Researcher: The target is acyl-CoA thioesterase from Thiolapillus brandeum: MFHAHLFSHAHDAYSALMRELGQDLKGLLQEGVCLVPLVHAEADFHLPMELDDEIEIRIHALPPGNSSMGFHYRFLKKEQLCASATTRHVFIDRKRHGSLPLPPGLREKLQALTD

The starting minibinder is: DEVIIRVRPADFEKNTVLELGDGVRLEVRREDGRLTLTLHVNGRTFRARTDSPDASELVVMAAFLVEAALLAQ

Structure prediction before any mutation:
Amino acid sequence: MFHAHLFSHAHDAYSALMRELGQDLKGLLQEGVCLVPLVHAEADFHLPMELDDEIEIRIHALPPGNSSMGFHYRFLKKEQLCASATTRHVFIDRKRHGSLPLPPGLREKLQALTD
Amino acid sequence: DEVIIRVRPADFEKNTVLELGDGVRLEVRREDGRLTLTLHVNGRTFRARTDSPDASELVVMAAFLVEAALLAQ
């Protein structure tokens, strides 16, 4: 089950980090001209997590698109799935709002993380 | 293939620094009922703030912050 409160908090934190990452990629995409908006996010909650739980988080990349990247998350306690999540982002030109291809170095990192 | 991280939600209830491997550290700071997460990756920092999320929300937020660190490598 998706909770709007949880998603809002996670989205805000993720958006802040992706904004800074876009600035760090400035040299790869010329003069900080890219944005990496989150275009899809979902989460499912199956079992509640408790404070004393030990949670294992497994993250793999989804197959990248030409201008998009995505990730799948599994949250496990004692090998039981507690939650799962999926995100997808696109690279766009800040000024023109057209799509941009993934930087080659990033595509390679994502491919190394794909199951 | 997969990045694997282990956390406890209790680690987010107090000021702490979590070592996540490969030179990645997550700093957790609570101040005035707000939680600030600071991620340190290869000498760079990324910050996010949120109001008092529950244990599941904290763990999901930590996972999203680690995703950003992987992208920065």

Modeller: All structures and binding outcomes here are computer predictions, not measurements.

Researcher: I'm thinking about Ala63 to Trp in the binder's second helix. Worth it?

Modeller: Probably not; predicted binding falls sharply. Ala63 nestles against the target's Ile57, Tyr73 and Phe75. With tryptophan the binder has no reliable placement, suggesting too little room for a large ring.

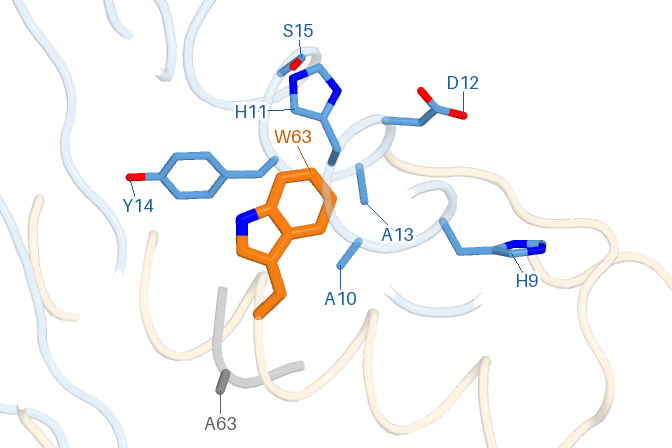
Ala63 to Trp overlaid on the earlier pose near target Ala10 and Tyr14, with the old side chain gray, the new orange and target residues blue. Here and below, any dashes link polar atoms that lie close in one sampled model; the text counts only contacts that most of the models share.

Researcher: How would you classify the effect on binding of Val60 to Met, in the same helix?

Modeller: Increased, by prediction, making this the current lead. Valine touches the target's Phe45 and Phe75; methionine keeps only Phe75, and hydrogen bonds to target His9 and Leu6 disappear elsewhere. A flexible hydrophobic chain may suit this aromatic patch, but the contacts don't explain the gain.

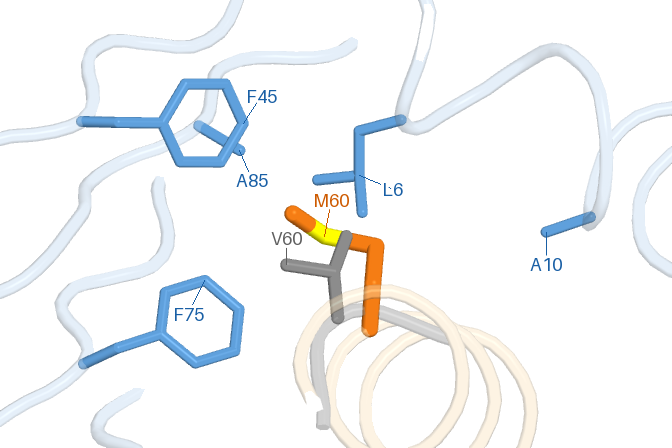
Val60 to Met beside target Phe45 and Phe75.

Researcher: Does Ile5 to Ala, in the binder's first strand, bind more strongly than the current lead?

Modeller: No, modelled binding weakens greatly. Ile5 pairs with target Ile57 through the backbone and rests its side chain against it. The alanine variant has no dependable pose, so this strand pairing probably needs hydrophobic support.

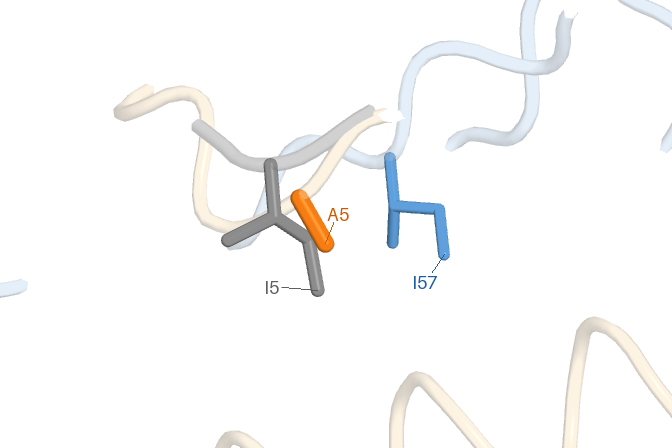
Ile5 to Ala opposite target Ile57.

Researcher: Would Asp1 to Gly, at the binder's N-terminus, be worth keeping?

Modeller: Yes, predicted binding improves, and it joins the current lead. Both residues make a backbone hydrogen bond with target Ala112. The aspartate lies near target Asp115 in the starting design, so removing its charge may ease repulsion.

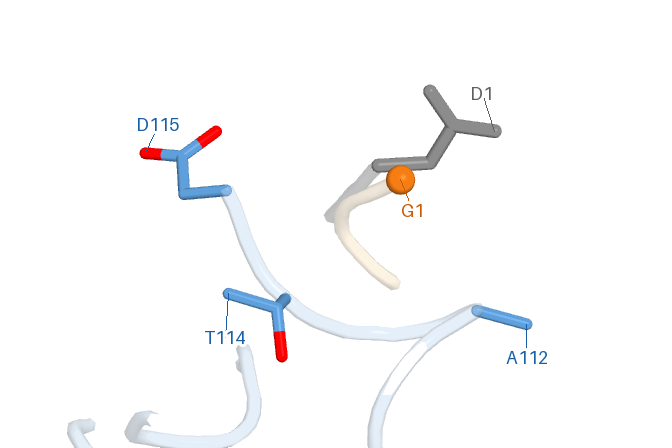
Asp1 to Gly near target Ala112 and Asp115.

Researcher: Is the binder combination Glu2 to Pro, Ile4 to Thr, Ala55 to Pro and Ser56 to Ala a gain in affinity?

Modeller: Yes, computed affinity improves, and all four carry forward. Position 2 trades salt bridges with target Arg58 and Arg74 for contact with His60 and Asp115, shedding another negative charge near Asp115. Thr4 keeps target Glu56 but loses Arg58. Early in the second helix, Pro55 grazes target Met49 and now Leu51, while Ala56 retains Phe45 and Met49. No single mutation can be credited.

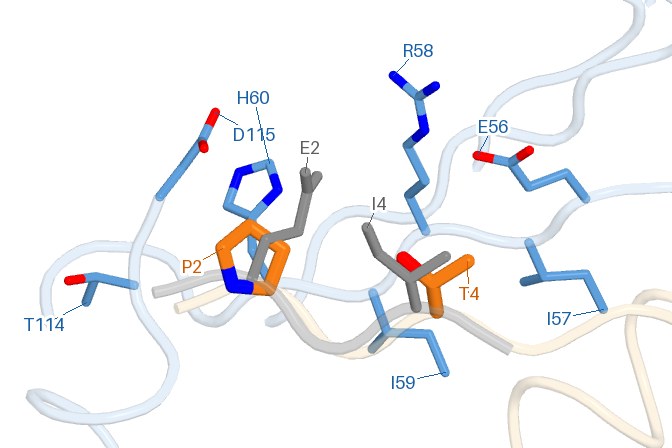
Glu2 to Pro and Ile4 to Thr near target Glu56, Arg58, His60 and Asp115.

Researcher: What about Thr4 to Ile, Ile5 to Val, Glu13 to Arg and Glu67 to Gln together in the binder?

Modeller: Not for binding; no real change is expected, so the current lead stays. Ile4 regains target Arg58, Val5 keeps Ile57, and Arg13, in the first helix, keeps Leu51. In the second helix, Gln67 adds contact with target Ile59 and a hydrogen bond to Tyr14. These extra contacts bring no apparent net benefit.

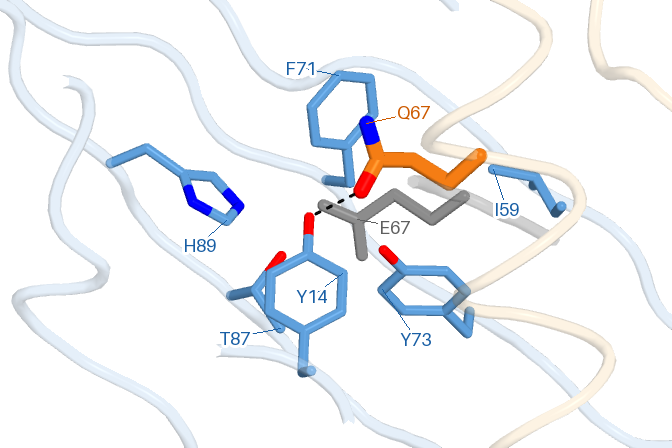
Glu67 to Gln among target Tyr14, Ile59, Phe71 and Tyr73.

Researcher: Classify Met61 to Arg, in the binder's second helix.

Modeller: Predicted binding decreases. Methionine lies against target His9. Arginine keeps that contact, hydrogen-bonds to it and forms a salt bridge with target Asp12. Those bonds may not repay the cost of pulling a charged group away from water.

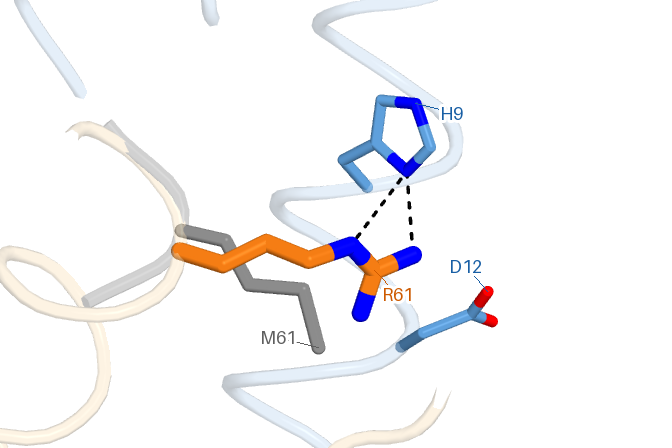
Met61 to Arg beside target His9 and Asp12.

Researcher: Does Leu70 to Arg, near that helix's end, strengthen binding?

Modeller: No, it weakens in the prediction. Leucine brushes target Leu113, whereas arginine brushes the similarly charged Lys109. Binder Val66 also loses target Ile59, and binder Glu67 loses its hydrogen bond to Tyr73, though it gains Ile59. A nonpolar residue seems better suited here.

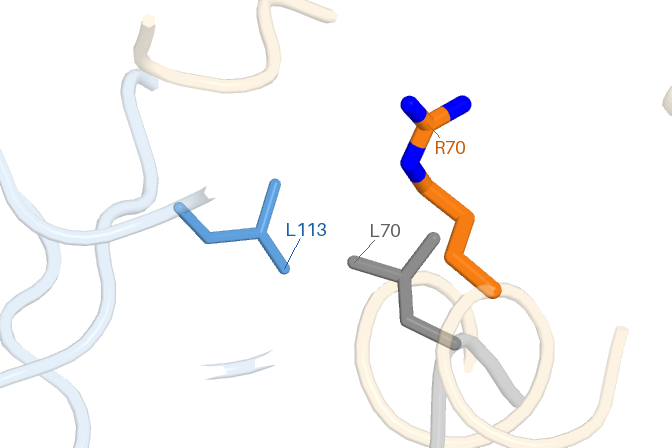
Leu70 to Arg near target Leu113.

Researcher: Would Ala62 to Val, midway along that helix, be worth keeping?

Modeller: Not especially; modelled binding barely changes. Alanine has no consistent target contact, and valine only skims target Ile57, probably too lightly to matter. The current lead keeps alanine.

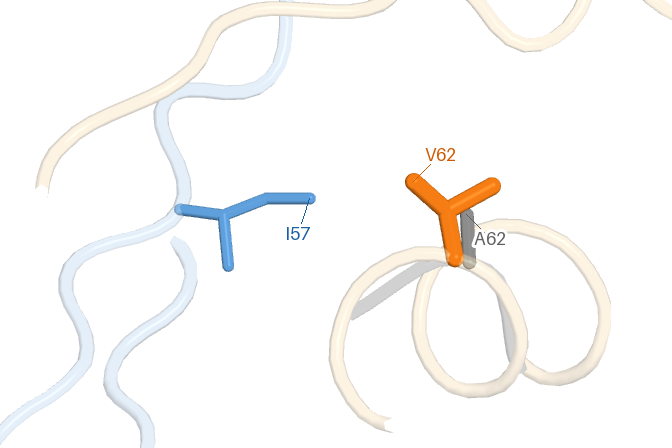
Ala62 to Val near target Ile57.

Researcher: Do the binder mutations Ala10 to Ser, Val59 to Phe, Leu71 to Arg and Gln73 to Arg together raise affinity?

Modeller: No, predicted affinity drops steeply, with no trustworthy pose. In the current lead, first-helix Ala10 contacts target Leu51 and terminal Gln73 hydrogen-bonds to Lys109. In the second helix, Val59 sits among target Met49, Ile55, Ile57 and Phe75, and Leu71 among Leu17, Met69, Phe71 and Leu110. Crowding at 59 or buried charge at 71 could be responsible, but neither is isolated.

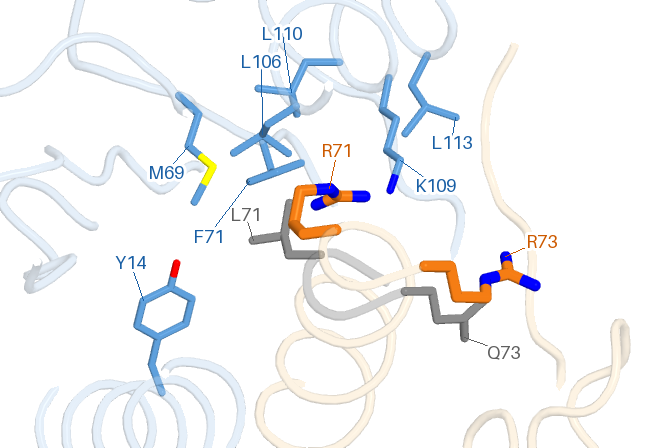
Leu71 to Arg and Gln73 to Arg near target Met69, Phe71, Lys109 and Leu110.

Researcher: I'm considering Pro9 to Ala, Glu13 to Leu and Ala63 to Arg in the binder. Worth it?

Modeller: Probably not; a large loss is predicted, and the docking becomes uncertain. In the first helix, Pro9 normally touches target Glu50, Leu51 and Ile55, and Glu13 touches Leu51. Arginine in Ala63's snug hydrophobic site is a plausible cause, though the other mutations may contribute.

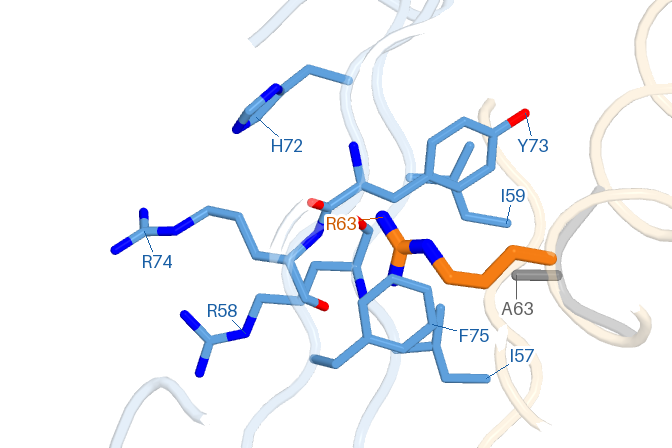
Ala63 to Arg overlaid on the earlier pose near target Ile57, Tyr73 and Phe75.

Researcher: How would you classify the binder variant with Ala10 to Leu, Ala63 to Asp and Glu67 to Leu?

Modeller: Strongly decreased predicted binding, with no convincing pose. Leu10 adds bulk by target Leu51, Asp63 brings charge to a hydrophobic site, and Leu67's side chain cannot hydrogen-bond to target Tyr73. Their effects can't be separated, though every replacement tried for Ala63 accompanies a large loss.

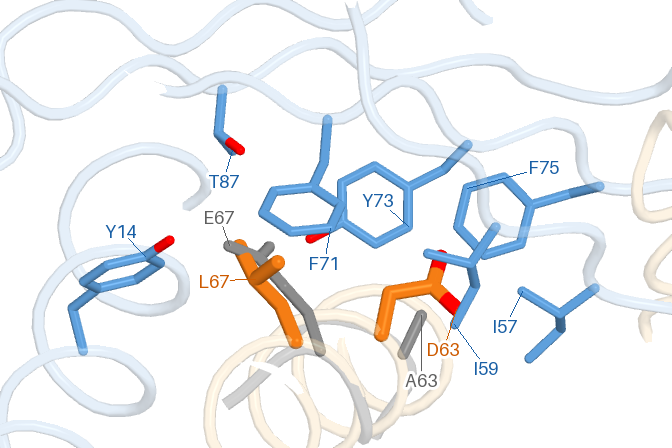
Glu67 to Leu and Ala63 to Asp overlaid on the earlier pose near target Ile57, Phe71, Tyr73 and Phe75.

Researcher: Does the binder's Ile5 to Val alone give stronger binding?

Modeller: No; predicted binding roughly matches the current lead, which stays. Valine preserves both the backbone pairing and the packing with target Ile57. Unlike alanine, it is branched and apparently still large enough to support the strand.

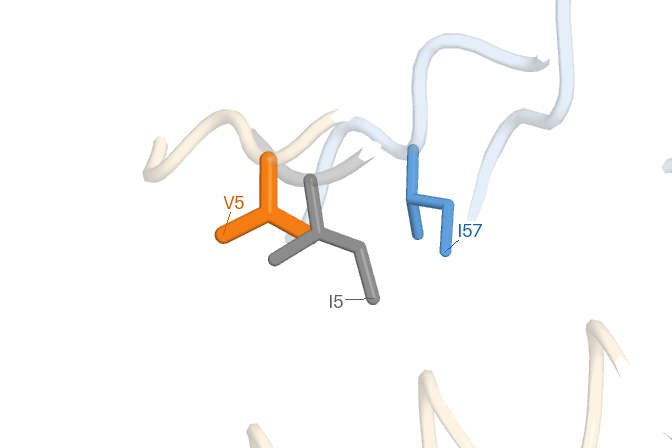
Ile5 to Val opposite target Ile57.

Researcher: Would Asp54 to Tyr, in the loop before the binder's second helix, be worth adopting?

Modeller: Not especially; computed binding hardly moves. Aspartate grazes target His3, while tyrosine leans on Met1. A contact with the tip of the target's chain probably offers little.

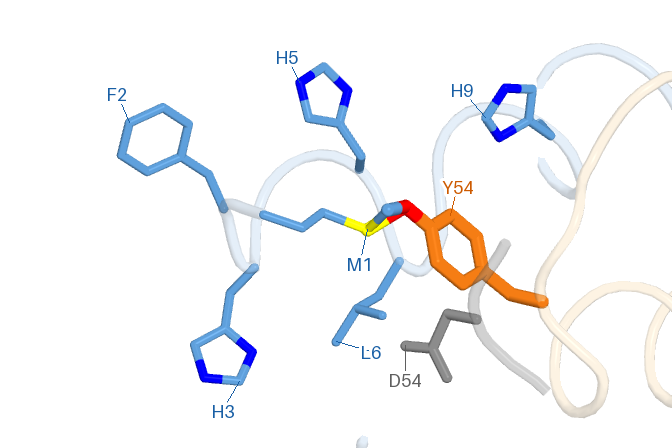
Asp54 to Tyr near target Met1 and His3.

Researcher: Is the binder's Glu67 to Gln, by itself, an affinity gain?

Modeller: No, predicted affinity is essentially unchanged. Both residues contact target Phe71 and hydrogen-bond to Tyr73; glutamine adds a bond to Tyr14. The charge seems dispensable, but the current lead stands.

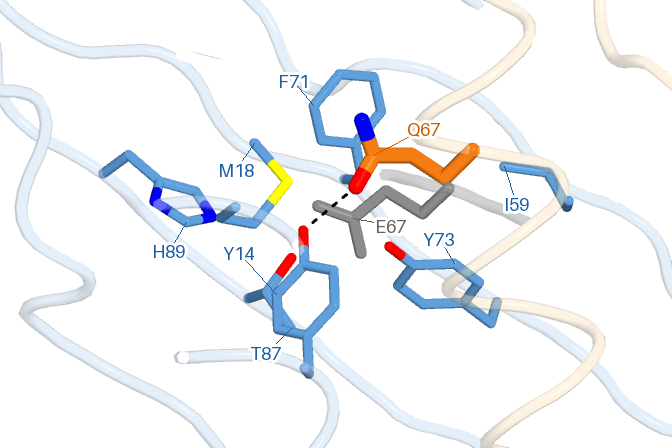
Glu67 to Gln among target Tyr14, Phe71 and Tyr73.

Researcher: And Val66 to Phe, in the binder's second helix?

Modeller: Not worthwhile for binding; little change is expected. Both side chains rest on target Ile59. The ring appears to fit but finds no new partner.

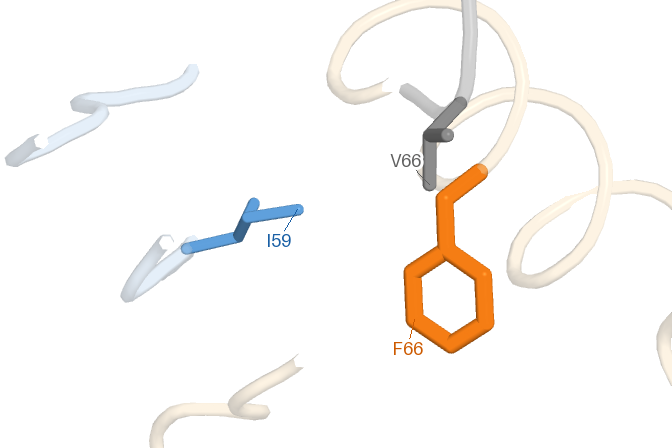
Val66 to Phe beside target Ile59.

Researcher: Classify Arg34 to Glu, Ala62 to Val and Glu67 to Gln together in the binder.

Modeller: Predicted binding increases, and this becomes the current lead. Position 34, in the fourth strand, has no lasting target contact before or after. Val62 skims target Ile57, and Gln67 keeps Phe71 and Tyr73. Those two mutations are each neutral alone, so Glu34 or the combination may matter, but the contacts don't show how.

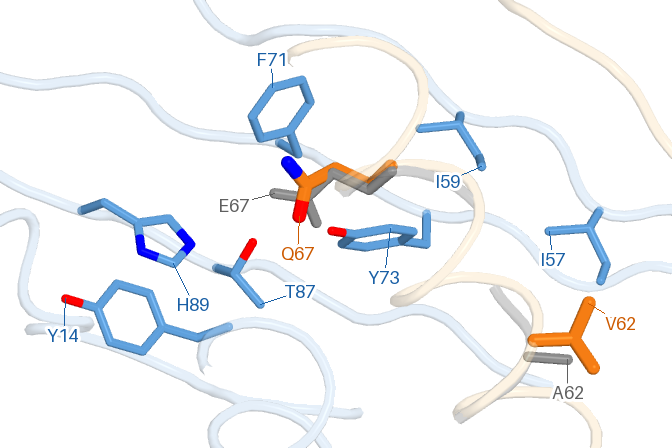
Glu67 to Gln and Ala62 to Val near target Ile57, Phe71 and Tyr73.

Researcher: Which design is best overall?

Modeller: That variant, predicted to bind far better than the starting design: GPVTIRVRPADFEKNTVLELGDGVRLEVRREDGELTLTLHVNGRTFRARTDSPDPAELVMMVAFLVQAALLAQ

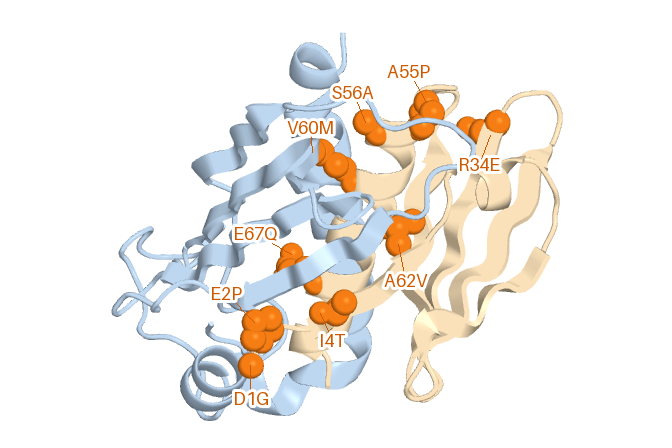
The final complex, with the target pale blue, the binder pale orange and side chains that differ from the start as orange spheres.

Researcher: What does this target want from a binder?

Modeller: The predictions favor an edge strand beside a largely hydrophobic helix face. Binder Val3, Ile5 and Val7 pair with target Ile59, Ile57 and Ile55, and position 5 needs a side chain like isoleucine or valine. Binder Pro9 and Ala10 meet target Leu51.

On the helix, Val59, Met60 and a small Ala63 gather around target Phe75, while Phe64 and Leu71 extend the nonpolar surface. Position 67 accepts glutamate or glutamine, bonding to target Tyr73. Uncharged residues at binder positions 1 and 2 appear to suit the neighborhood of target Asp115.

The predictions argue against bulk or charge at binder position 63, alanine at 5, and arginine at 61 or 70. Larger side chains at 54, 62 or 66 offer no expected gain on their own.